# Side-chain replacements in a minibinder against an AMP-dependent ligase C-terminal domain-containing protein

A surface that mixes nonpolar side chains with charged groups and exposed backbone poses two chemical demands at once: a binder must cover the hydrophobic patches while offering partners to the polar atoms it shields from water. Here a 93-residue helical minibinder faces such a site on an AMP-dependent ligase C-terminal domain-containing protein. All structures and binding effects described are computed, and none is measured.

Target sequence: MRREINARLGIKASDNYGLSEVMGPGVAGECEEYNGQHINEDHFLVEIVDPKTLDPVKPGEIGEVVITTLTKEAFPMIRYRTRDLTRLKTGVCPCGRTFHRLERMTGRSDDMLIIRGVNVFPVQVENVLFSIDGTEPHYQIVVDRQNNQDICTVKVEVGESYFFDEMRRQRTFVDSIKKRFAAELGVSIDVKLVEEHSLERFEGKASRVVDNRIL

Starting binder sequence: GERAIQRELKRFFRRVMDEQLSLDEFEQILDRLEEIYRQNPNNKTIRIMISRVAKAIIPPLLNHIFEAPPGSPENQKAIELLFRAIALDLAAS

Here is the predicted structure of the unmutated complex.
Amino acid sequence: MRREINARLGIKASDNYGLSEVMGPGVAGECEEYNGQHINEDHFLVEIVDPKTLDPVKPGEIGEVVITTLTKEAFPMIRYRTRDLTRLKTGVCPCGRTFHRLERMTGRSDDMLIIRGVNVFPVQVENVLFSIDGTEPHYQIVVDRQNNQDICTVKVEVGESYFFDEMRRQRTFVDSIKKRFAAELGVSIDVKLVEEHSLERFEGKASRVVDNRIL
Amino acid sequence: GERAIQRELKRFFRRVMDEQLSLDEFEQILDRLEEIYRQNPNNKTIRIMISRVAKAIIPPLLNHIFEAPPGSPENQKAIELLFRAIALDLAAS
Repeated sequence: MRREINARLGIKASDNYGLSEVMGPGVAGECEEYNGQHINEDHFLVEIVDPKTLDPVKPGEIGEVVITTLTKEAFPMIRYRTRDLTRLKTGVCPCGRTFHRLERMTGRSDDMLIIRGVNVFPVQVENVLFSIDGTEPHYQIVVDRQNNQDICTVKVEVGESYFFDEMRRQRTFVDSIKKRFAAELGVSIDVKLVEEHSLERFEGKASRVVDNRIL
Repeated sequence: GERAIQRELKRFFRRVMDEQLSLDEFEQILDRLEEIYRQNPNNKTIRIMISRVAKAIIPPLLNHIFEAPPGSPENQKAIELLFRAIALDLAAS
């Protein structure tokens, strides 16, 4: 495994991962507009699953995309997890055939957290933080209830330079992050900058949430 | 330095999330990600960021695969790029 991956990363024009073999025969359809809908049946199995159970979700529901190759001549994959939340939309061609399109979660989907009536998935928080210059990839989501109000705080690691500068610069940076959360998630979220290595490291993402409302 | 690389990786992520990228643009991003990985194989922060960008590329590549005629040059290129993204994520993880 490691030798194969290293060899493939050393090749700029990657191994042709069975481009001809993955494509396979039998793609010809009765409706040319929808020939692509057979790709999942001929080359890949694409599933939308619950990220906790890995069981298939109901059609049209939000879940994680996993990919299994149907041929072994290319890079073999069994239920490779994309670890991003999407849903599969399907439509009908005038000829009666179906077609597919993946949509990323928009923040109005089924939620992992409910904050003041707004659905918030931890992956949305992570995506906003990753899009902002100056944040490290380590963060924690803390949810509390105070004065009968939900309070969500995101702790994010930042470089040492943010702690030696004046409070005005720290405040400006924090405010910019809060504005991004409000714009992207539709709910106000508090932000706390923390020093590098001050947050516990996790092997996965699922334990980055501390919900004190249930304690 | 490392901060410049981190800003570059975040810029790629923003483009992938906010724009409708062509297969050529995805190829350019993957070329650069693979180069950054080869130059920084032991930097855990950079590897985490590479993995994040590679994963973000996968859903739009699948849509290119679904939308292009099977066996077309566009379909074949999208499949190639998909496997490159997956391989890079597995290496960087």

Every replacement is made in the binder, and each variant is built on and compared with the best design so far.

## The polar and nonpolar contacts of helices 1 and 3

With I58W, in helix 3, the binder is predicted to grip the target about as well as the starting design. Isoleucine and tryptophan both rest against target Y80 and T82. The binder shifts and picks up contacts with target H43, V46 and P137 elsewhere, but the larger ring brings no net benefit, and isoleucine stays.

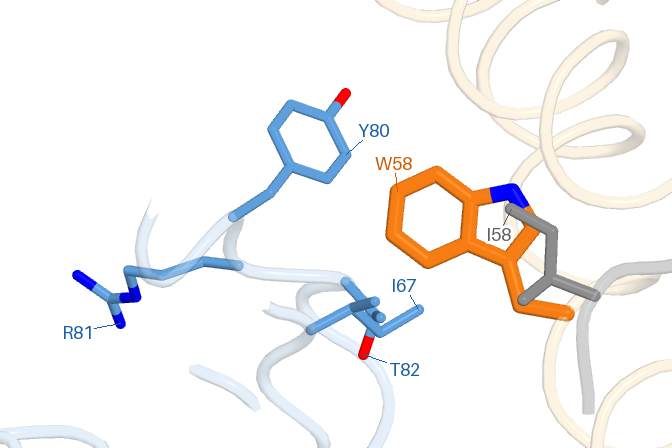
I58W beside target Y80 and T82, with the old side chain in gray, the new one in orange and target residues in blue. Only one of the repeated predictions is pictured each time, with dashes for its possible hydrogen bonds; only those that persist from model to model count as bonds in the text.

The variant with R14H, in helix 1, is expected to bind less avidly than the best design so far. Arginine lies against target S131, hydrogen bonds to its backbone and forms a salt bridge with target D133. Histidine keeps no stable contact, probably because it is shorter and mostly uncharged. A new salt bridge from binder R3 to target E136 does not compensate, so R14 is retained.

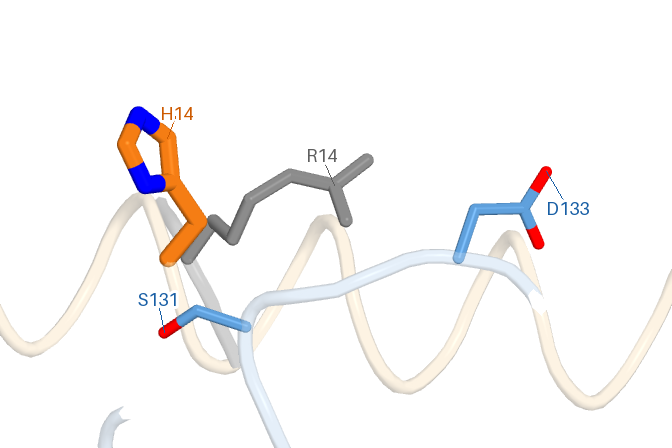
R14H with target S131 and D133.

The predicted effect of N63A, in helix 3, is neutral. Asparagine touches target R101 and L102 and hydrogen bonds to the L102 backbone, whereas alanine makes no lasting contact. The binder also moves, and its E67 loses a salt bridge to target R101. The contacts do not explain why these losses cost so little. The replacement is not kept.

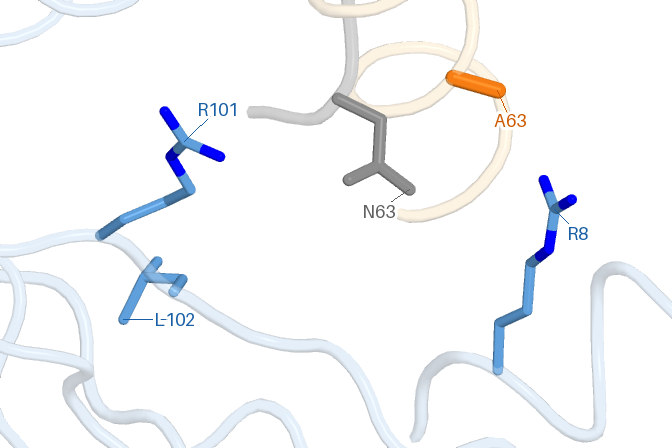
N63A near target R101 and L102.

For M17Q, in helix 1, the computed verdict is weaker binding. Methionine lies against target R104, while glutamine only grazes target R104 and N127. Other losses include the hydrogen bond between the backbone of binder A56 and target R104. A flexible nonpolar side chain may help hold that arginine in place, and methionine remains.

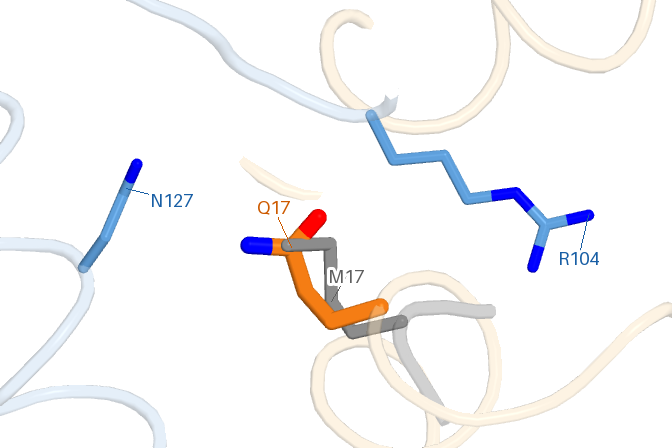
M17Q with target R104 and N127.

## Helix 4 and the middle of helix 3

Introducing K77Y into helix 4 leaves the modelled grip unchanged. Neither lysine nor tyrosine makes a stable contact with the target, which probably explains why exchanging a charge for an aromatic ring matters little. The design keeps lysine.

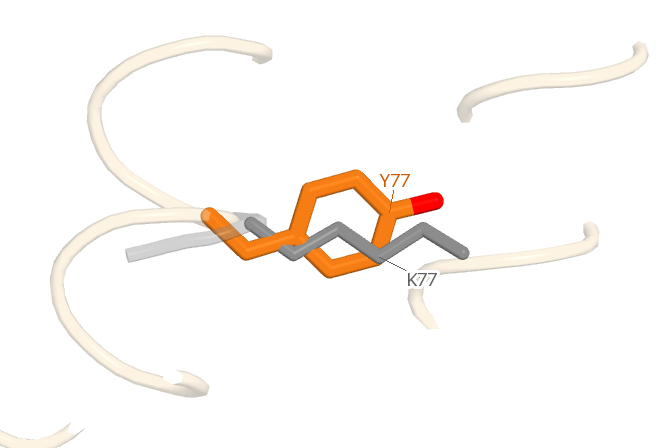
K77Y, with no target residue close enough to be drawn.

With P59L, in helix 3, the binder is predicted to grip the target better. Proline only brushes target T86, L102 and R104, but leucine settles against all three as the binder shifts. The longer nonpolar side chain plausibly fills space that proline leaves open, and restoring a backbone NH may also suit the helix. This variant becomes the best design so far.

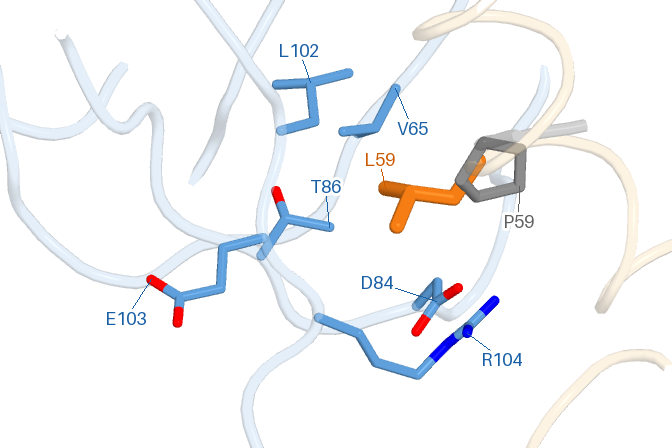
P59L among target T86, L102 and R104.

## The target loop around T135 and the surfaces around L102 and F44

The variant with K10R, in helix 1, is expected to bind as avidly as the best design so far. Lysine rests on target F130 and I132 and hydrogen bonds to the backbones of target I132 and T135 and to the T135 side chain. Arginine preserves these bonds, adds one to the F130 backbone and touches target D133. Either long cationic donor appears to satisfy this loop, and lysine stays.

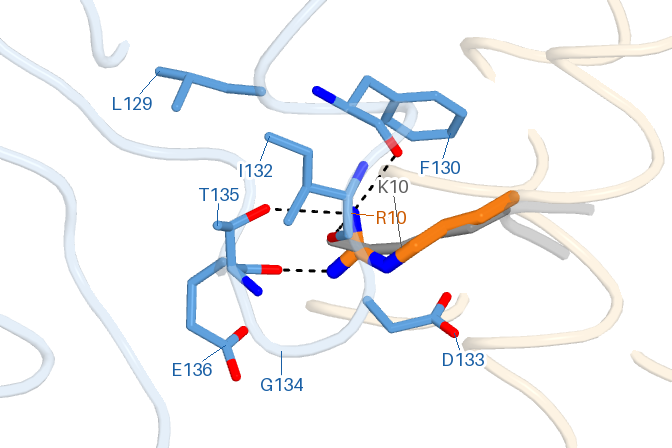
K10R beside target F130, I132, D133 and T135.

The computed effect of N63D, in helix 3, is unfavorable for binding. Aspartate lacks the amide NH₂ of asparagine, loses the hydrogen bond to the target L102 backbone and scarcely reaches target R101 or L102. The binder shifts, gaining some contacts while its L59 leaves target T86 and L102. Since alanine is tolerated without that hydrogen bond, the negative charge is the likelier cause. Asparagine is retained.

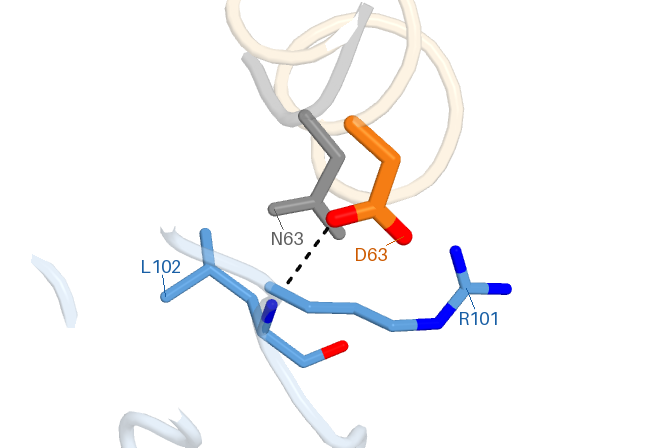
N63D with target R101 and L102.

For F66Y, further along helix 3, predicted binding holds steady. Phenylalanine contacts target V22 and L102; in a shifted pose, tyrosine contacts target I39 and L102. The added hydroxyl finds no hydrogen-bond partner on the target, so the rings seem to do equivalent work, and phenylalanine remains.

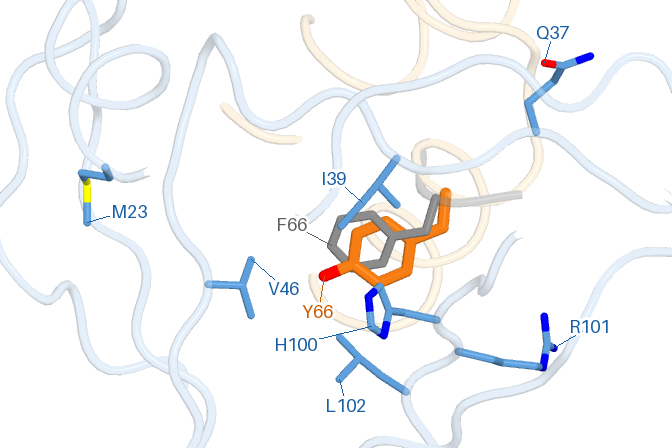
F66Y near target Q37, I39 and L102.

Placing F83R in helix 4 leaves the predicted grip unchanged. Phenylalanine sits among target I11, F44, T69 and M77. Arginine keeps only F44 of these but hydrogen bonds to target H43 as the binder repositions. The polar bond may offset the lost nonpolar packing. The replacement is not carried forward.

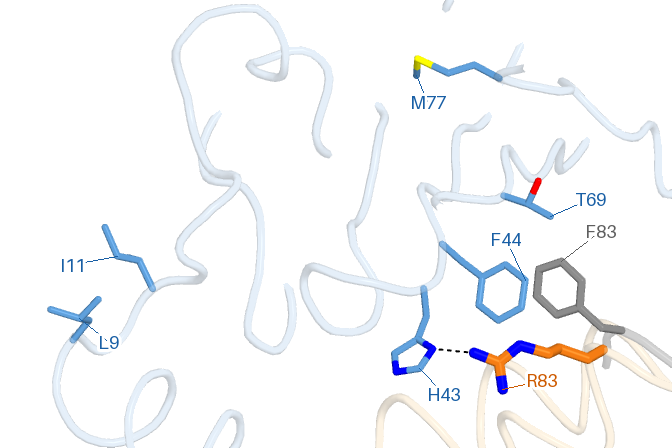
F83R among target H43, F44, T69 and M77.

With N63E, in helix 3, the binder is predicted to grip the target less well. Where asparagine contacts target R101 and bonds to the target L102 backbone, glutamate merely skims L102. Binder L59 also loses touch with target T86. The resemblance to aspartate points to charge rather than length, perhaps because a carboxylate is poorly accommodated near a backbone carbonyl, even with target R101 close by. Asparagine again stays.

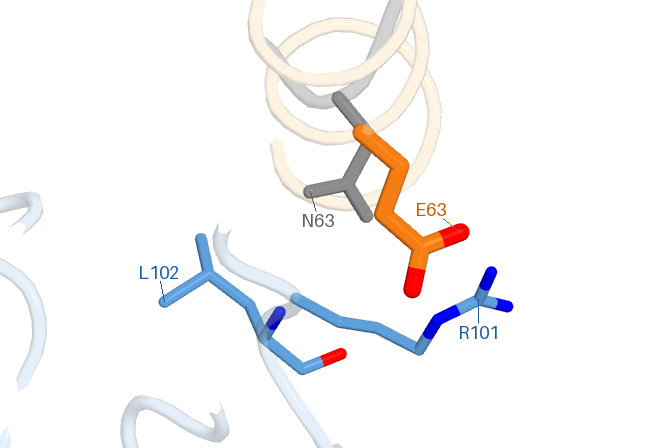
N63E with target R101 and L102.

## Helix 1 along the acidic target loop

The variant with Q6K is expected to bind more avidly than the best design so far. Glutamine makes only glancing contact with target E136, whereas lysine forms a salt bridge with it. The pose adjusts, and binder M49 comes to rest on target P137. Pairing a flexible positive side chain with this carboxylate is the likely source of the gain, and Q6K is carried forward alongside P59L.

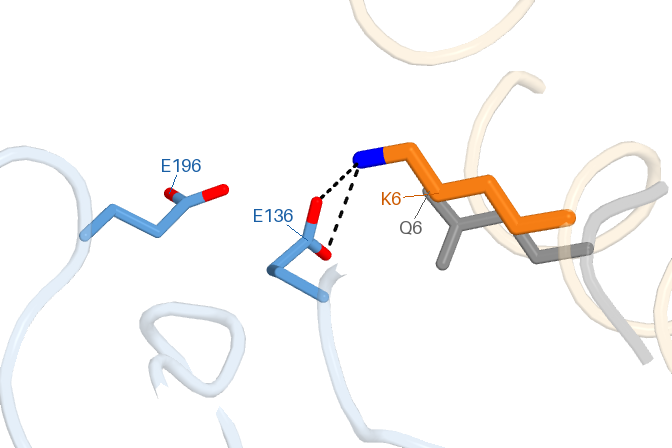
Q6K near target E136 and E196.

The predicted effect of K10I, one helical turn away, is unfavorable. In the best design so far, lysine hydrogen bonds to the backbones of target F130, I132 and T135 and to the T135 side chain. Isoleucine simply leans on target S131 and D133, and in the shifted pose binder R14 loses its salt bridge to D133. Given the tolerance for arginine, this position seems to need a long, positively charged hydrogen-bond donor. Lysine is kept.

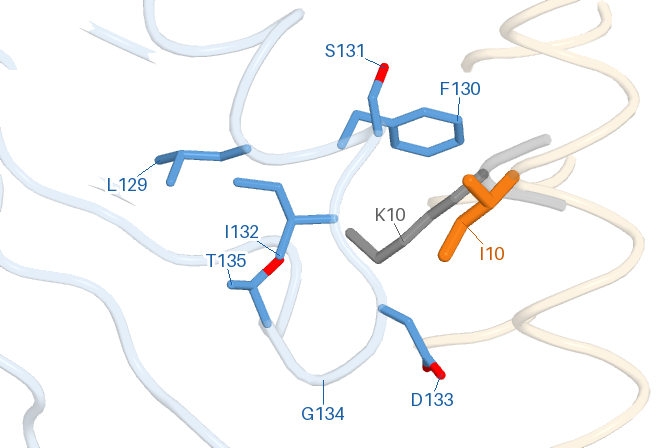
K10I beside target F130, S131, I132, D133 and T135.

## The length of helix 3

For L59H, the computed verdict is little change in binding. Leucine lies against target T86, L102 and R104. Histidine gives up T86, adds contacts with target D84 and E103, and hydrogen bonds to D84 and the L102 backbone, while binder R52 loses its bond to target N127. Both side chains engage this spot more fully than proline, suggesting that filling it matters more than being strictly nonpolar. Leucine remains.

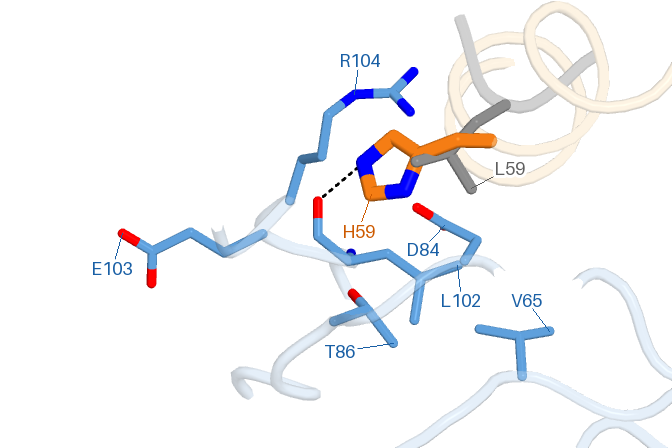
L59H among target D84, T86, L102 and R104.

Adding N63K to the best design so far leaves its modelled grip as it was. Lysine gives up the packing of asparagine against target R101 and L102 but, in a shifted pose, still hydrogen bonds to the L102 backbone. This fits the inference that the position accepts varied side chains yet disfavors acidic ones. The replacement is not adopted.

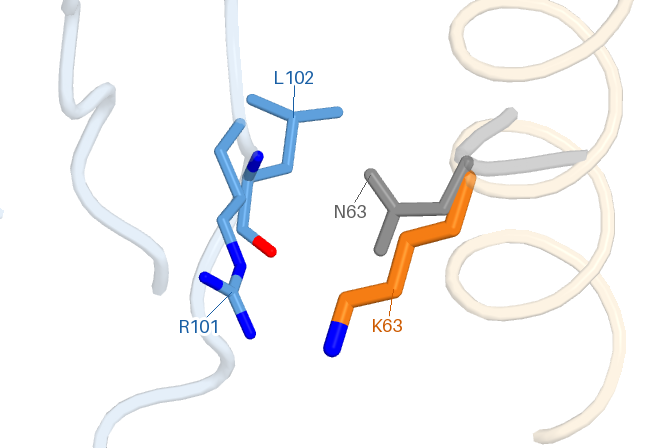
N63K with target R101 and L102.

With T45N, the binder is predicted to grip the target better. Threonine only rests against target P137. Asparagine keeps that contact and hydrogen bonds to the flanking target residues E136 and H138, probably because its amide reaches farther than the threonine hydroxyl and can both donate and accept. Elsewhere, binder F83 gains contact with target M77. T45N is carried forward.

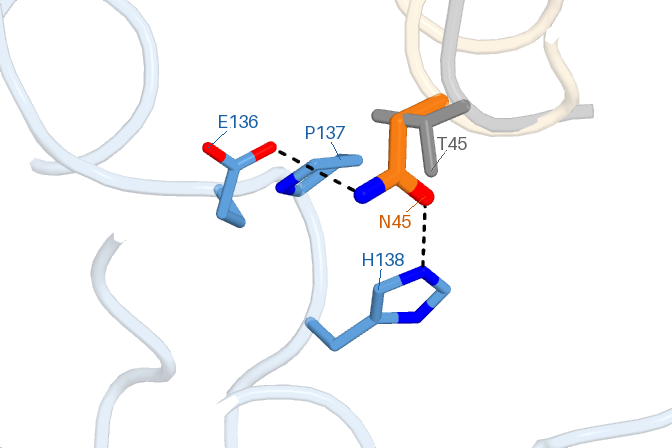
T45N beside target E136, P137 and H138.

## The whole interface

The best design overall combines Q6K, T45N and P59L. It is predicted to bind far better than the starting design, and its interface is modelled with confidence.

Final binder sequence: GERAIKRELKRFFRRVMDEQLSLDEFEQILDRLEEIYRQNPNNKNIRIMISRVAKAIILPLLNHIFEAPPGSPENQKAIELLFRAIALDLAAS

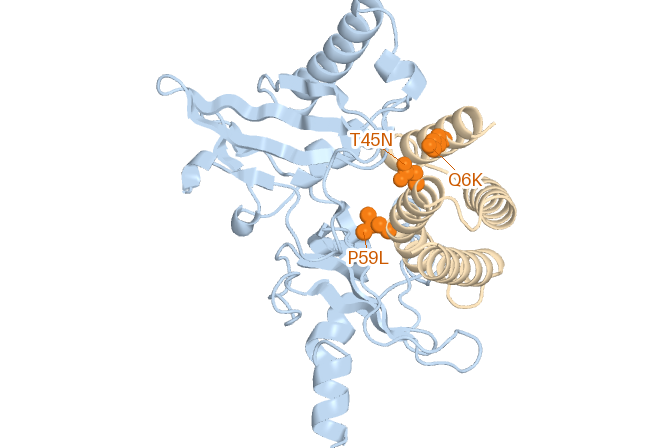
The final complex, with the target in pale blue, the binder in pale orange and the side chains introduced by Q6K, T45N and P59L as orange spheres.

Along the target stretch from F130 to H138, the predictions favor positive charges and hydrogen-bond donors with enough reach. In the binder, that means lysine at position 6 for target E136, lysine or arginine at 10 for the loop backbone, arginine at 14 for target S131 and D133, and asparagine at 45 for target E136 and H138. Around target L102 and R104, they favor well-packed side chains: methionine at binder position 17, and leucine or histidine at 59.

Binder positions 58, 66 and 83 help cover the largely nonpolar surface around target F44, Y80 and L102, although each tolerates the one alternative tried. Binder F13, L62 and I86 also pack against the target, but their importance is untested. The predictions argue against proline at binder position 59, an acidic residue at 63, glutamine at 17, and side chains such as isoleucine at 10 or histidine at 14 that give up the polar bonds to the target loop.